# Nanobody swaps against a nonstructural protein

The target is a nonstructural protein, or possibly one domain of it.

Target sequence: MVFGVYVVRDLKSTFMTPTVDQNDSTAARNFAHAVMKSDSVISSHKSDFELYKIATFDNETGSIVPLEVKELVVEGVNF

Starting nanobody, numbered sequentially along the chain: QVQLQESGGGLVQAGGSLRLSCAASEHTDSILILGWFRQAPGKEREFVAAIITIVDMTYYADSVKGRFTISRDNAKRTQYLQMSSLKPEDTAVYYCAAGKVLRRRTRPENYSYWGQGTQVTVSS

Folding the sequences together gives this model.
């Protein structure tokens, strides 16, 4: 099976630790939850955060393949 | 490839109601936003309403807020635009849209799939 590798970008800093999710919708939902949680820095500065897909992960081969170009999935300002 | 088809357009008197439907040819987990746009003759395509699929949050243009309601039925792969208190200014071709990336929801270029459009005419 092939999974996506995702990072949250902080426009005021750097990229956060990557995560693996089944697809863009699952990753986007997890990001939306973090943005909408009332007591986090992401939720208080949501226009500073964006979700990108950066690679794929194949759990049958163990291979991680970087995308040629990072793919924007969600901007935090939409919440 | 997702294909979208609108229905439910027509002629209605001012103050009336109309419900537009938009059916998708297949379900896909990659759709993050569903939207409606409209275009009157001589004008640019303008945003009407959107729903963010992963959290079911809805958004409306100021000109339709309180009068229009966007909704969806995932089992039927269909989104709806319920229009009430219609005005002559609402006369336009209405397009449904779907997007794979969640950026500025009011920008048509951020939507990946479009319907053919359905005419809504509101007479005074």
């Amino acid at each position: 099976m092939v999974f996506g590798v995702y990072v949250v970008r902080d426009l005021k800093s750097t990229f956060m630790t990557p995560t693996v999710d089944q697809n863009d919708s699952t990753a986007a939902r997890n990001f939306a939850h973090a943005v909408m949680k009332s007591d986090s820095v992401i939720s208080s500065h949501k226009s500073d955060f964006e979700l990108y897909k950066i690679a794929t992960f194949d759990n049958e081969t163990g291979s991680i393949v970087p995308l040629e170009v990072k793919e924007l999935v969600v901007e935090g300002v939409n919440f | 490839q997702v294909q979208l088809q609108e229905s439910g357009g027509g002629l209605v008197q001012a103050g009336g109601s109309l419900r537009l439907s938009c059916a998708a040819s297949e379900h896909t987990d990659s759709i993050l936003i569903l939207g409606w746009f409209r275009q009157a003759p001589g004008k640019e395509r303008e945003f009407v309403a959107a729903i963010i699929t992963i959290v079911d949050m809805t958004y409306y243009a100021d000109s339709v807020k309180g009068r229009f309601t966007i909704s969806r039925d995932n089992a039927k792969r269909t989104q709806y635009l319920q229009m009430s208190s219609l005005k002559p200014e609402d006369t336009a071709v209405y397009y449904c849209a779907a997007g794979k990336v969640l950026r500025r929801r009011t920008r048509p270029e951020n939507y990946s799939y479009w319907g053919q459009g359905t005419q809504v005419t509101v007479s005074s």

All structures and binding outcomes here are computed, not measured.

## Trial 1: I52T + I54P

Does I52T + I54P improve predicted affinity over the baseline, the best design so far?

Prediction: No, affinity drops sharply. In the baseline's CDR2, Ile52 rests on target Phe79, and Ile54 on target Ser25, Ala28 and Arg29. The variant has no reliable pose. Threonine is less hydrophobic and proline constrains the backbone, so either could be responsible.

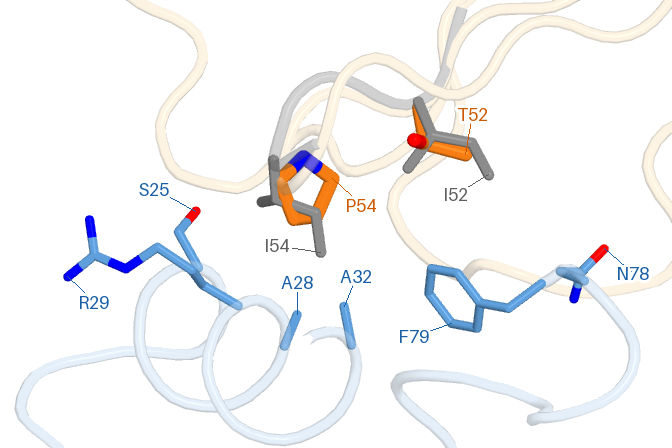
I52T and I54P near target Ala28 and Phe79, with old side chains gray, new ones orange and target residues blue. The close-ups each come from a single predicted structure, whose polar contacts are dashed; the text follows the consensus of the predictions, so the two can differ.

## Trial 2: I54M + R103F

How does I54M + R103F change modelled binding?

Prediction: It erodes binding. The binding position becomes uncertain. Phenylalanine cannot reproduce the salt bridge from CDR3's Arg103 to target Glu75, while flexible methionine may fit the target helix less snugly than Ile54.

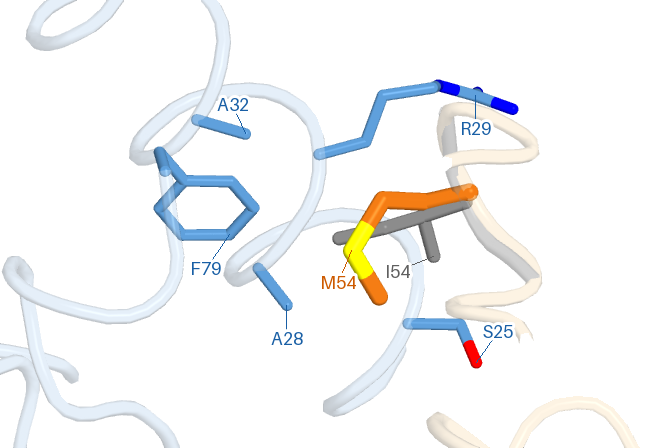
I54M near target Ser25, Ala28 and Arg29.

## Trial 3: Y59M + L102Y + R103N

Is the Y59M + L102Y + R103N variant expected to bind worse?

Prediction: Yes, far worse. Baseline Leu102 pairs backbone to backbone with target Val73 and Glu75 and packs against Val74, Asn78 and Phe79. Tyrosine may crowd that spot. The other swaps remove Arg103's charge and Tyr59's hydrogen bond to the target's Asn78 backbone. No dependable pose emerges.

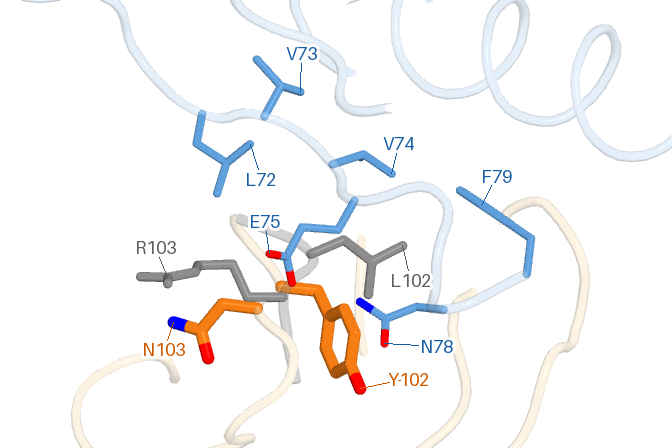
L102Y and R103N near target Val74, Glu75 and Phe79.

## Trial 4: L32K + Y59F + R105Y

Does L32K + Y59F + R105Y raise predicted affinity?

Prediction: No, it falls steeply. The pose is unresolved. Lysine brings charge to where CDR1's Leu32 meets target Ser25, Ala28 and Val73, and Phe59 lacks the hydrogen-bonding hydroxyl. Both are plausible costs; the replaced Arg105 only grazes target Asn78.

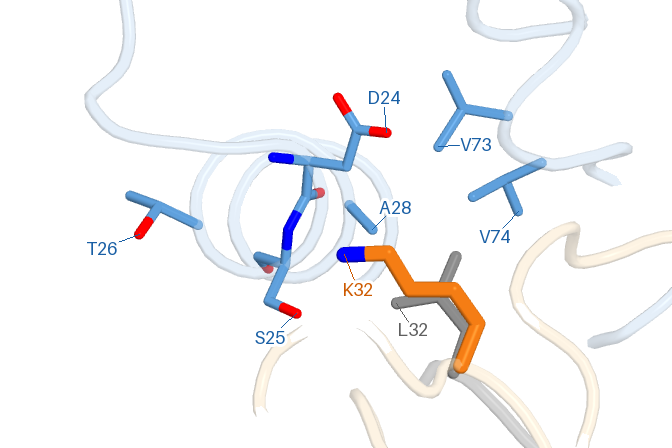
L32K overlaid on the baseline pose near target Ala28 and Val73.

## Trial 5: R105L

What does R105L do to computed binding?

Prediction: It boosts binding. Where arginine makes glancing contact, CDR3's Leu105 packs on target Asn78 and hydrogen-bonds to it through its own backbone. Binder Arg104 gains contact with target Val77, while Leu102 releases Asn78. The compact side chain may let the loop settle closer. R105L joins the baseline.

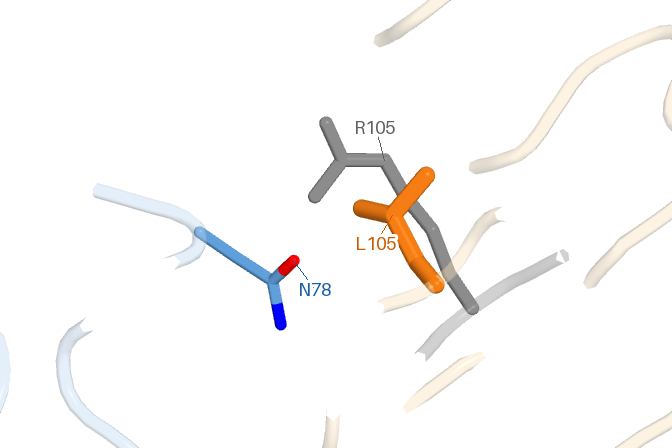
R105L beside target Asn78.

## Trial 6: D29K + I54L + L105M

Should D29K + I54L + L105M weaken modelled binding?

Prediction: Yes, greatly. No trustworthy pose remains. Binder Asp29 bonds to target Ser25 through its backbone, which lysine could also do, but the charge reverses. The other swaps reshape side chains facing the target helix and Asn78. The effects cannot be separated.

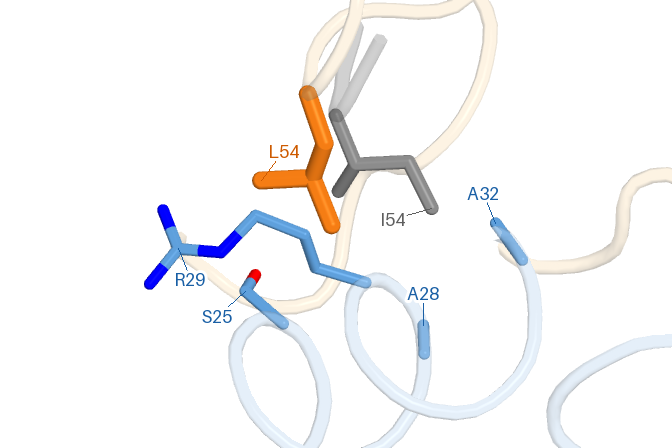
I54L overlaid on the baseline pose near target Ser25, Ala28 and Arg29.

## Trial 7: M57R + V101T + L105N

Does predicted affinity improve with M57R + V101T + L105N?

Prediction: No, it drops heavily. Binder position 57 moves from target Met36 to Phe79, hydrogen-bonding to its backbone. Thr101 keeps valine's packing on target Leu72 and Val73 and adds a bond to Leu72's backbone. Asn105, however, hardly reaches Asn78, which Leu102 takes up again. The new bonds may not offset the loss of Leu105's contacts.

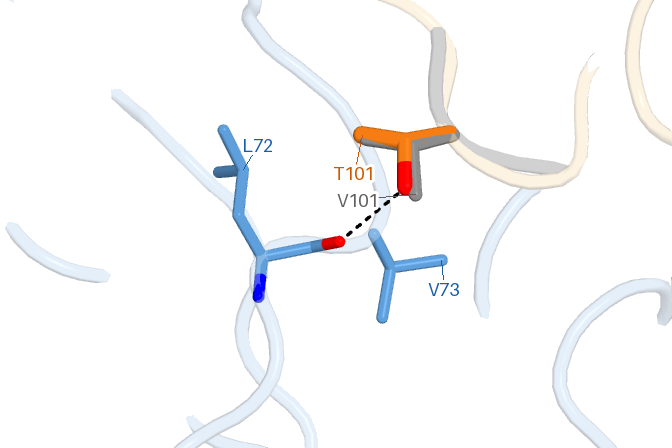
V101T beside target Leu72 and Val73.

## Trial 8: V55I + N110H

How is V55I + N110H expected to change binding?

Prediction: It strengthens binding. In CDR2, Val55 lies against target Met36, whereas the larger Ile55 reaches Phe79. Binder position 110 has no lasting target contact before or after. Better hydrophobic packing is plausible, though neither swap is tested alone. Both enter the baseline.

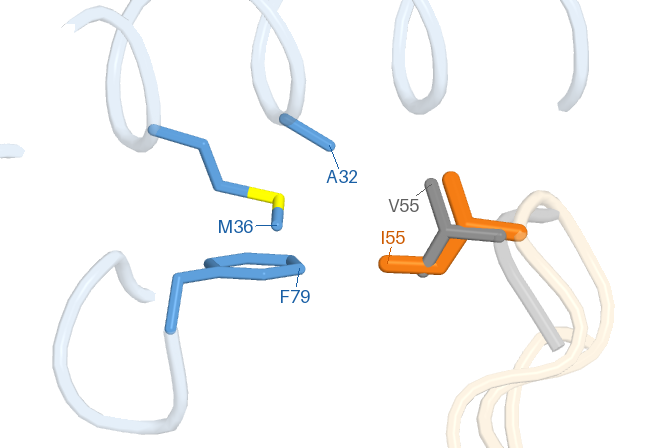
V55I near target Met36 and Phe79.

## Trial 9: Y59F + L105I

Is Y59F + L105I predicted to bind worse?

Prediction: Yes, much worse. Binder Tyr59 and Leu105 each hydrogen-bond to and pack on target Asn78; their replacements merely brush it. Phenylalanine lacks the hydroxyl, and isoleucine's branch near the backbone may shift the loop.

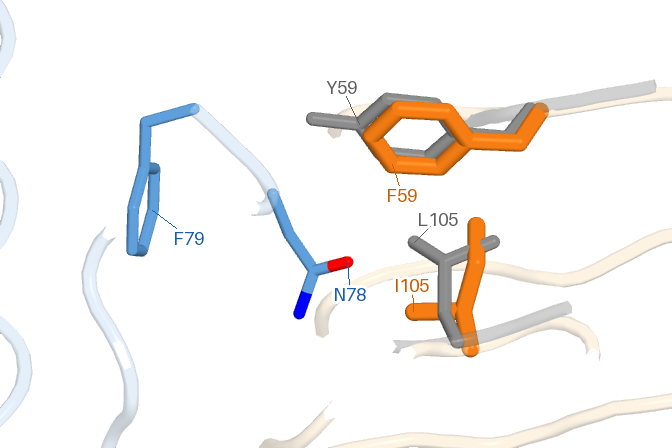
Y59F and L105I near target Asn78 and Phe79.

## Trial 10: I54V

Does I54V improve computed affinity?

Prediction: No, affinity is about steady. Val54 retains isoleucine's contacts with target Ser25, Ala28 and Arg29. Both side chains branch at the beta carbon, and isoleucine's extra carbon appears dispensable. The baseline keeps Ile54.

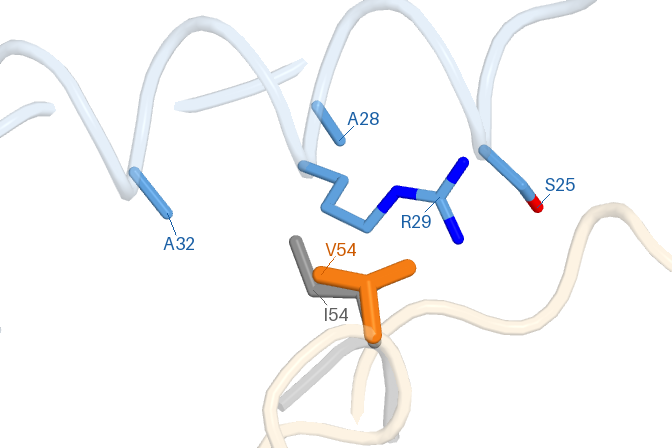
I54V against target Ser25, Ala28 and Arg29.

## Trial 11: S30F + L32Y + L102V

What happens to modelled binding with S30F + L32Y + L102V?

Prediction: It erodes severely. The variant cannot be placed reliably. Aromatic rings replace CDR1's Ser30, which skims target Ser25, and Leu32, which sits on Ala28 and Val73. They may crowd the site, while Val102 may fall short of target Val74 and Phe79.

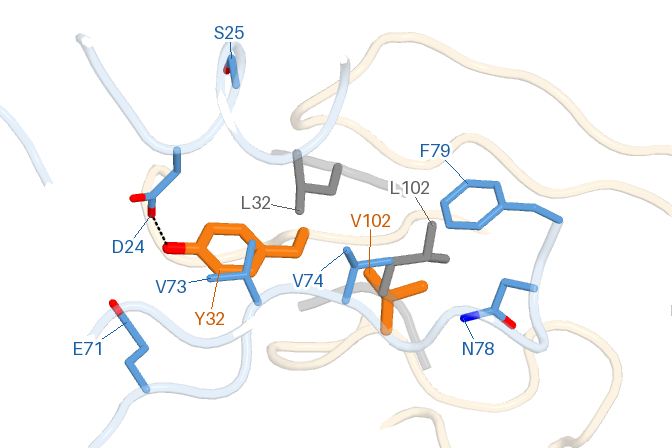
L32Y and L102V near target Val73, Val74 and Phe79.

## Trial 12: L32F + V101T + R104G

Is L32F + V101T + R104G expected to bind less well?

Prediction: Yes, by a wide margin. The pose is again uncertain. Phe32 may be too bulky beside target Ala28 and Val73, and Thr101 adds polarity beside Leu72. Glycine removes the Arg104 side chain that meets target Val77 and could loosen CDR3.

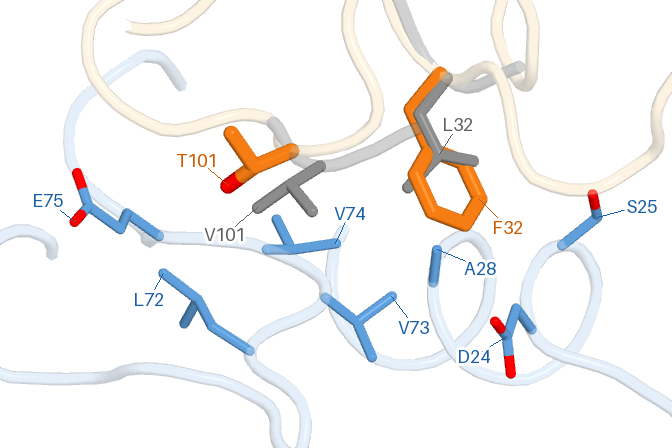
L32F and V101T overlaid on the baseline pose near target Ala28, Leu72 and Val73.

## Trial 13: L34M + M57R + G99S

Does L34M + M57R + G99S increase predicted affinity?

Prediction: Yes, affinity improves. The contacts do not explain why. Binder positions 34 and 99 make no steady target contact, and Arg57 only grazes target Met36 and Phe79, whereas Met57 packs on Met36. Better loop support is possible but untested. All three swaps join the baseline.

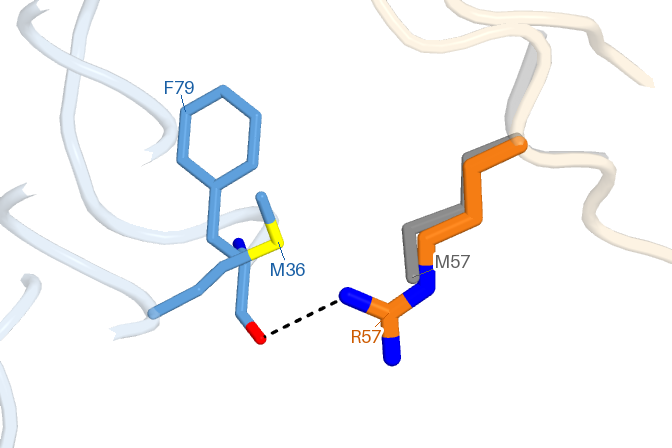
M57R near target Met36 and Phe79.

## Trial 14: L32S + L102Q

How does L32S + L102Q affect computed binding?

Prediction: It greatly weakens binding. No convincing pose appears. Polar side chains replace two binder leucines, probably sacrificing hydrophobic packing on target Ala28 and Val73 at position 32, and on Val74 and Phe79 at position 102.

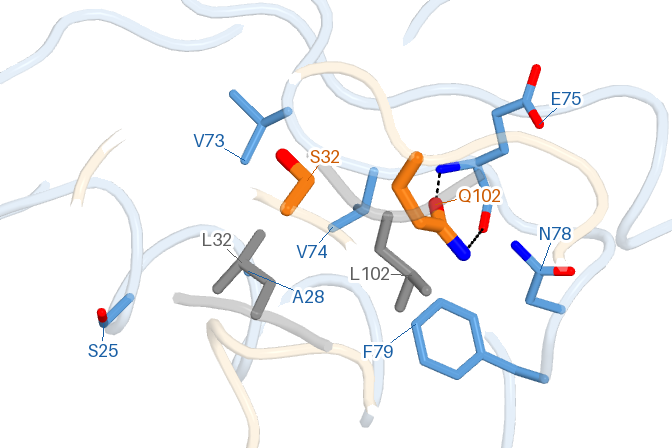
L32S and L102Q near target Ala28, Val73, Val74 and Phe79.

## Trial 15: I55P

Does the I55P variant bind worse in the model?

Prediction: Yes, worse. Baseline Ile55 now spans target Met36 and Phe79, but proline keeps only Met36. Binder Ile54 also loses target Ser25, although Arg57 settles onto Met36. Proline's short, rigid ring probably reduces reach and reshapes CDR2.

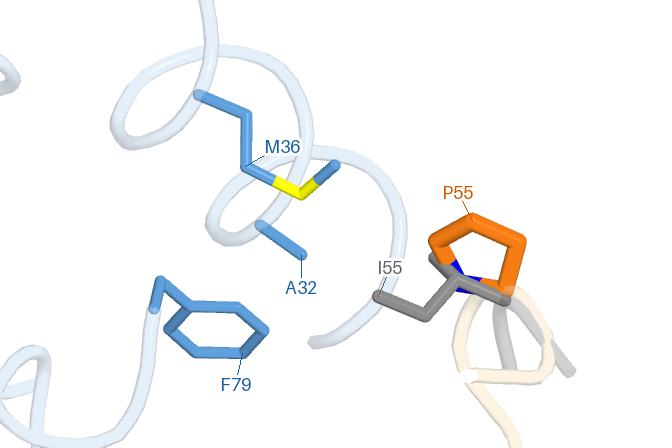
I55P near target Met36 and Phe79.

## Trial 16: L102F + L105Y

Does L102F + L105Y improve expected affinity?

Prediction: No, it drops sharply. Phe102 preserves leucine's contacts and adds target Asn78, to which Arg104's backbone also bonds. Yet Tyr105 scarcely touches Asn78, binder Ile52 loses target Phe79, and Arg104 loses Val77. The rings may displace their neighbors.

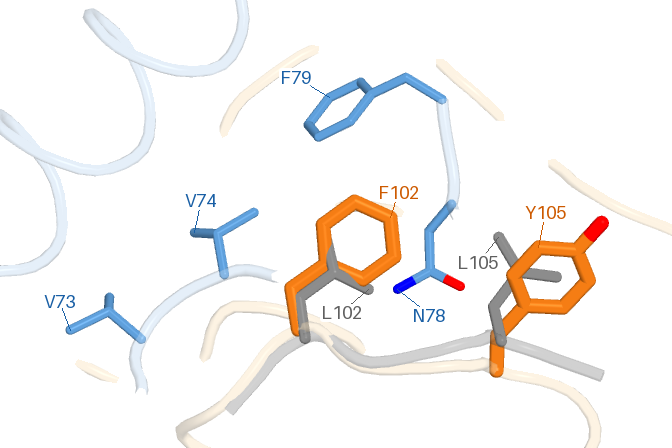
L102F and L105Y near target Val74, Asn78 and Phe79.

## Trial 17: L32V

What does L32V do to predicted binding?

Prediction: It erodes binding badly. Leu32 packs on target Ala28 and Val73, whereas valine loses Ala28 and only skims Val73. This single swap suggests that position 32 needs leucine's reach and shape as well as its hydrophobicity.

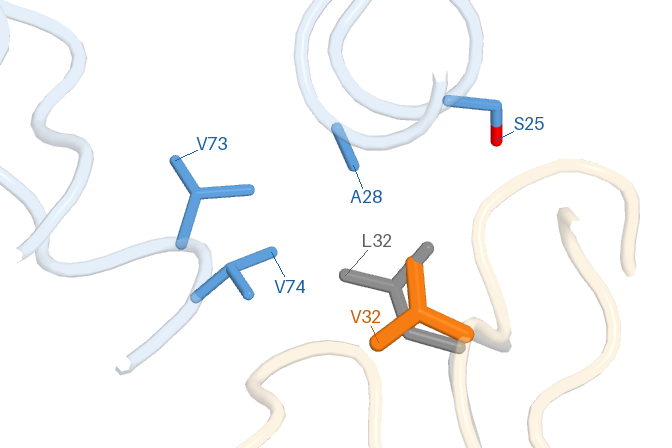
L32V near target Ala28 and Val73.

## What this target wants from a binder

The best design carries L34M + V55I + M57R + G99S + R105L + N110H. It has a confidently modelled interface and is predicted to bind far better than the start.

Final sequence: QVQLQESGGGLVQAGGSLRLSCAASEHTDSILIMGWFRQAPGKEREFVAAIITIIDRTYYADSVKGRFTISRDNAKRTQYLQMSSLKPEDTAVYYCAASKVLRRLTRPEHYSYWGQGTQVTVSS

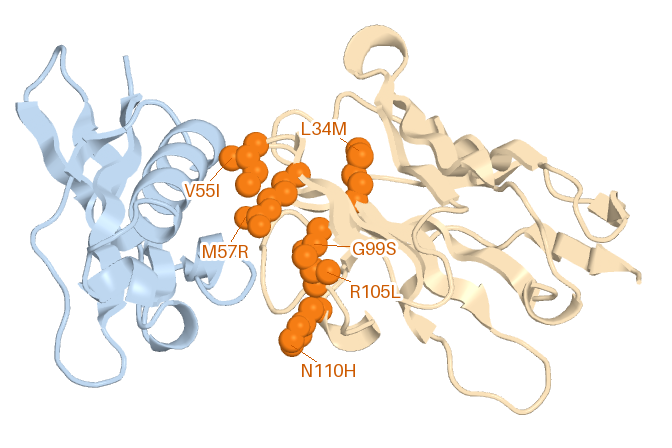
The final complex, with the target pale blue, the binder pale orange and side chains that differ from the start as orange spheres.

The predictions favor a CDR3 that pairs with the target's strand. Binder Leu102 bonds to the Val73 and Glu75 backbones and covers Val74 and Phe79, flanked by hydrophobic Val101 and by Arg103, which salt-bridges to Glu75. Target Asn78 is best served by Tyr59's hydroxyl and leucine at 105.

Elsewhere, they favor aliphatic side chains of suitable length: leucine at 32 against target Ala28 and Val73, isoleucine at 52 and 55 around Phe79, and isoleucine or valine at 54 against the helix.

The clearest swaps to avoid are valine at 32 and proline at 55, each tested alone. Polar or aromatic replacements at 32 and 102, and loss of Tyr59 or Arg103, also accompany weaker predicted binding, but only in combinations, so their individual costs remain uncertain.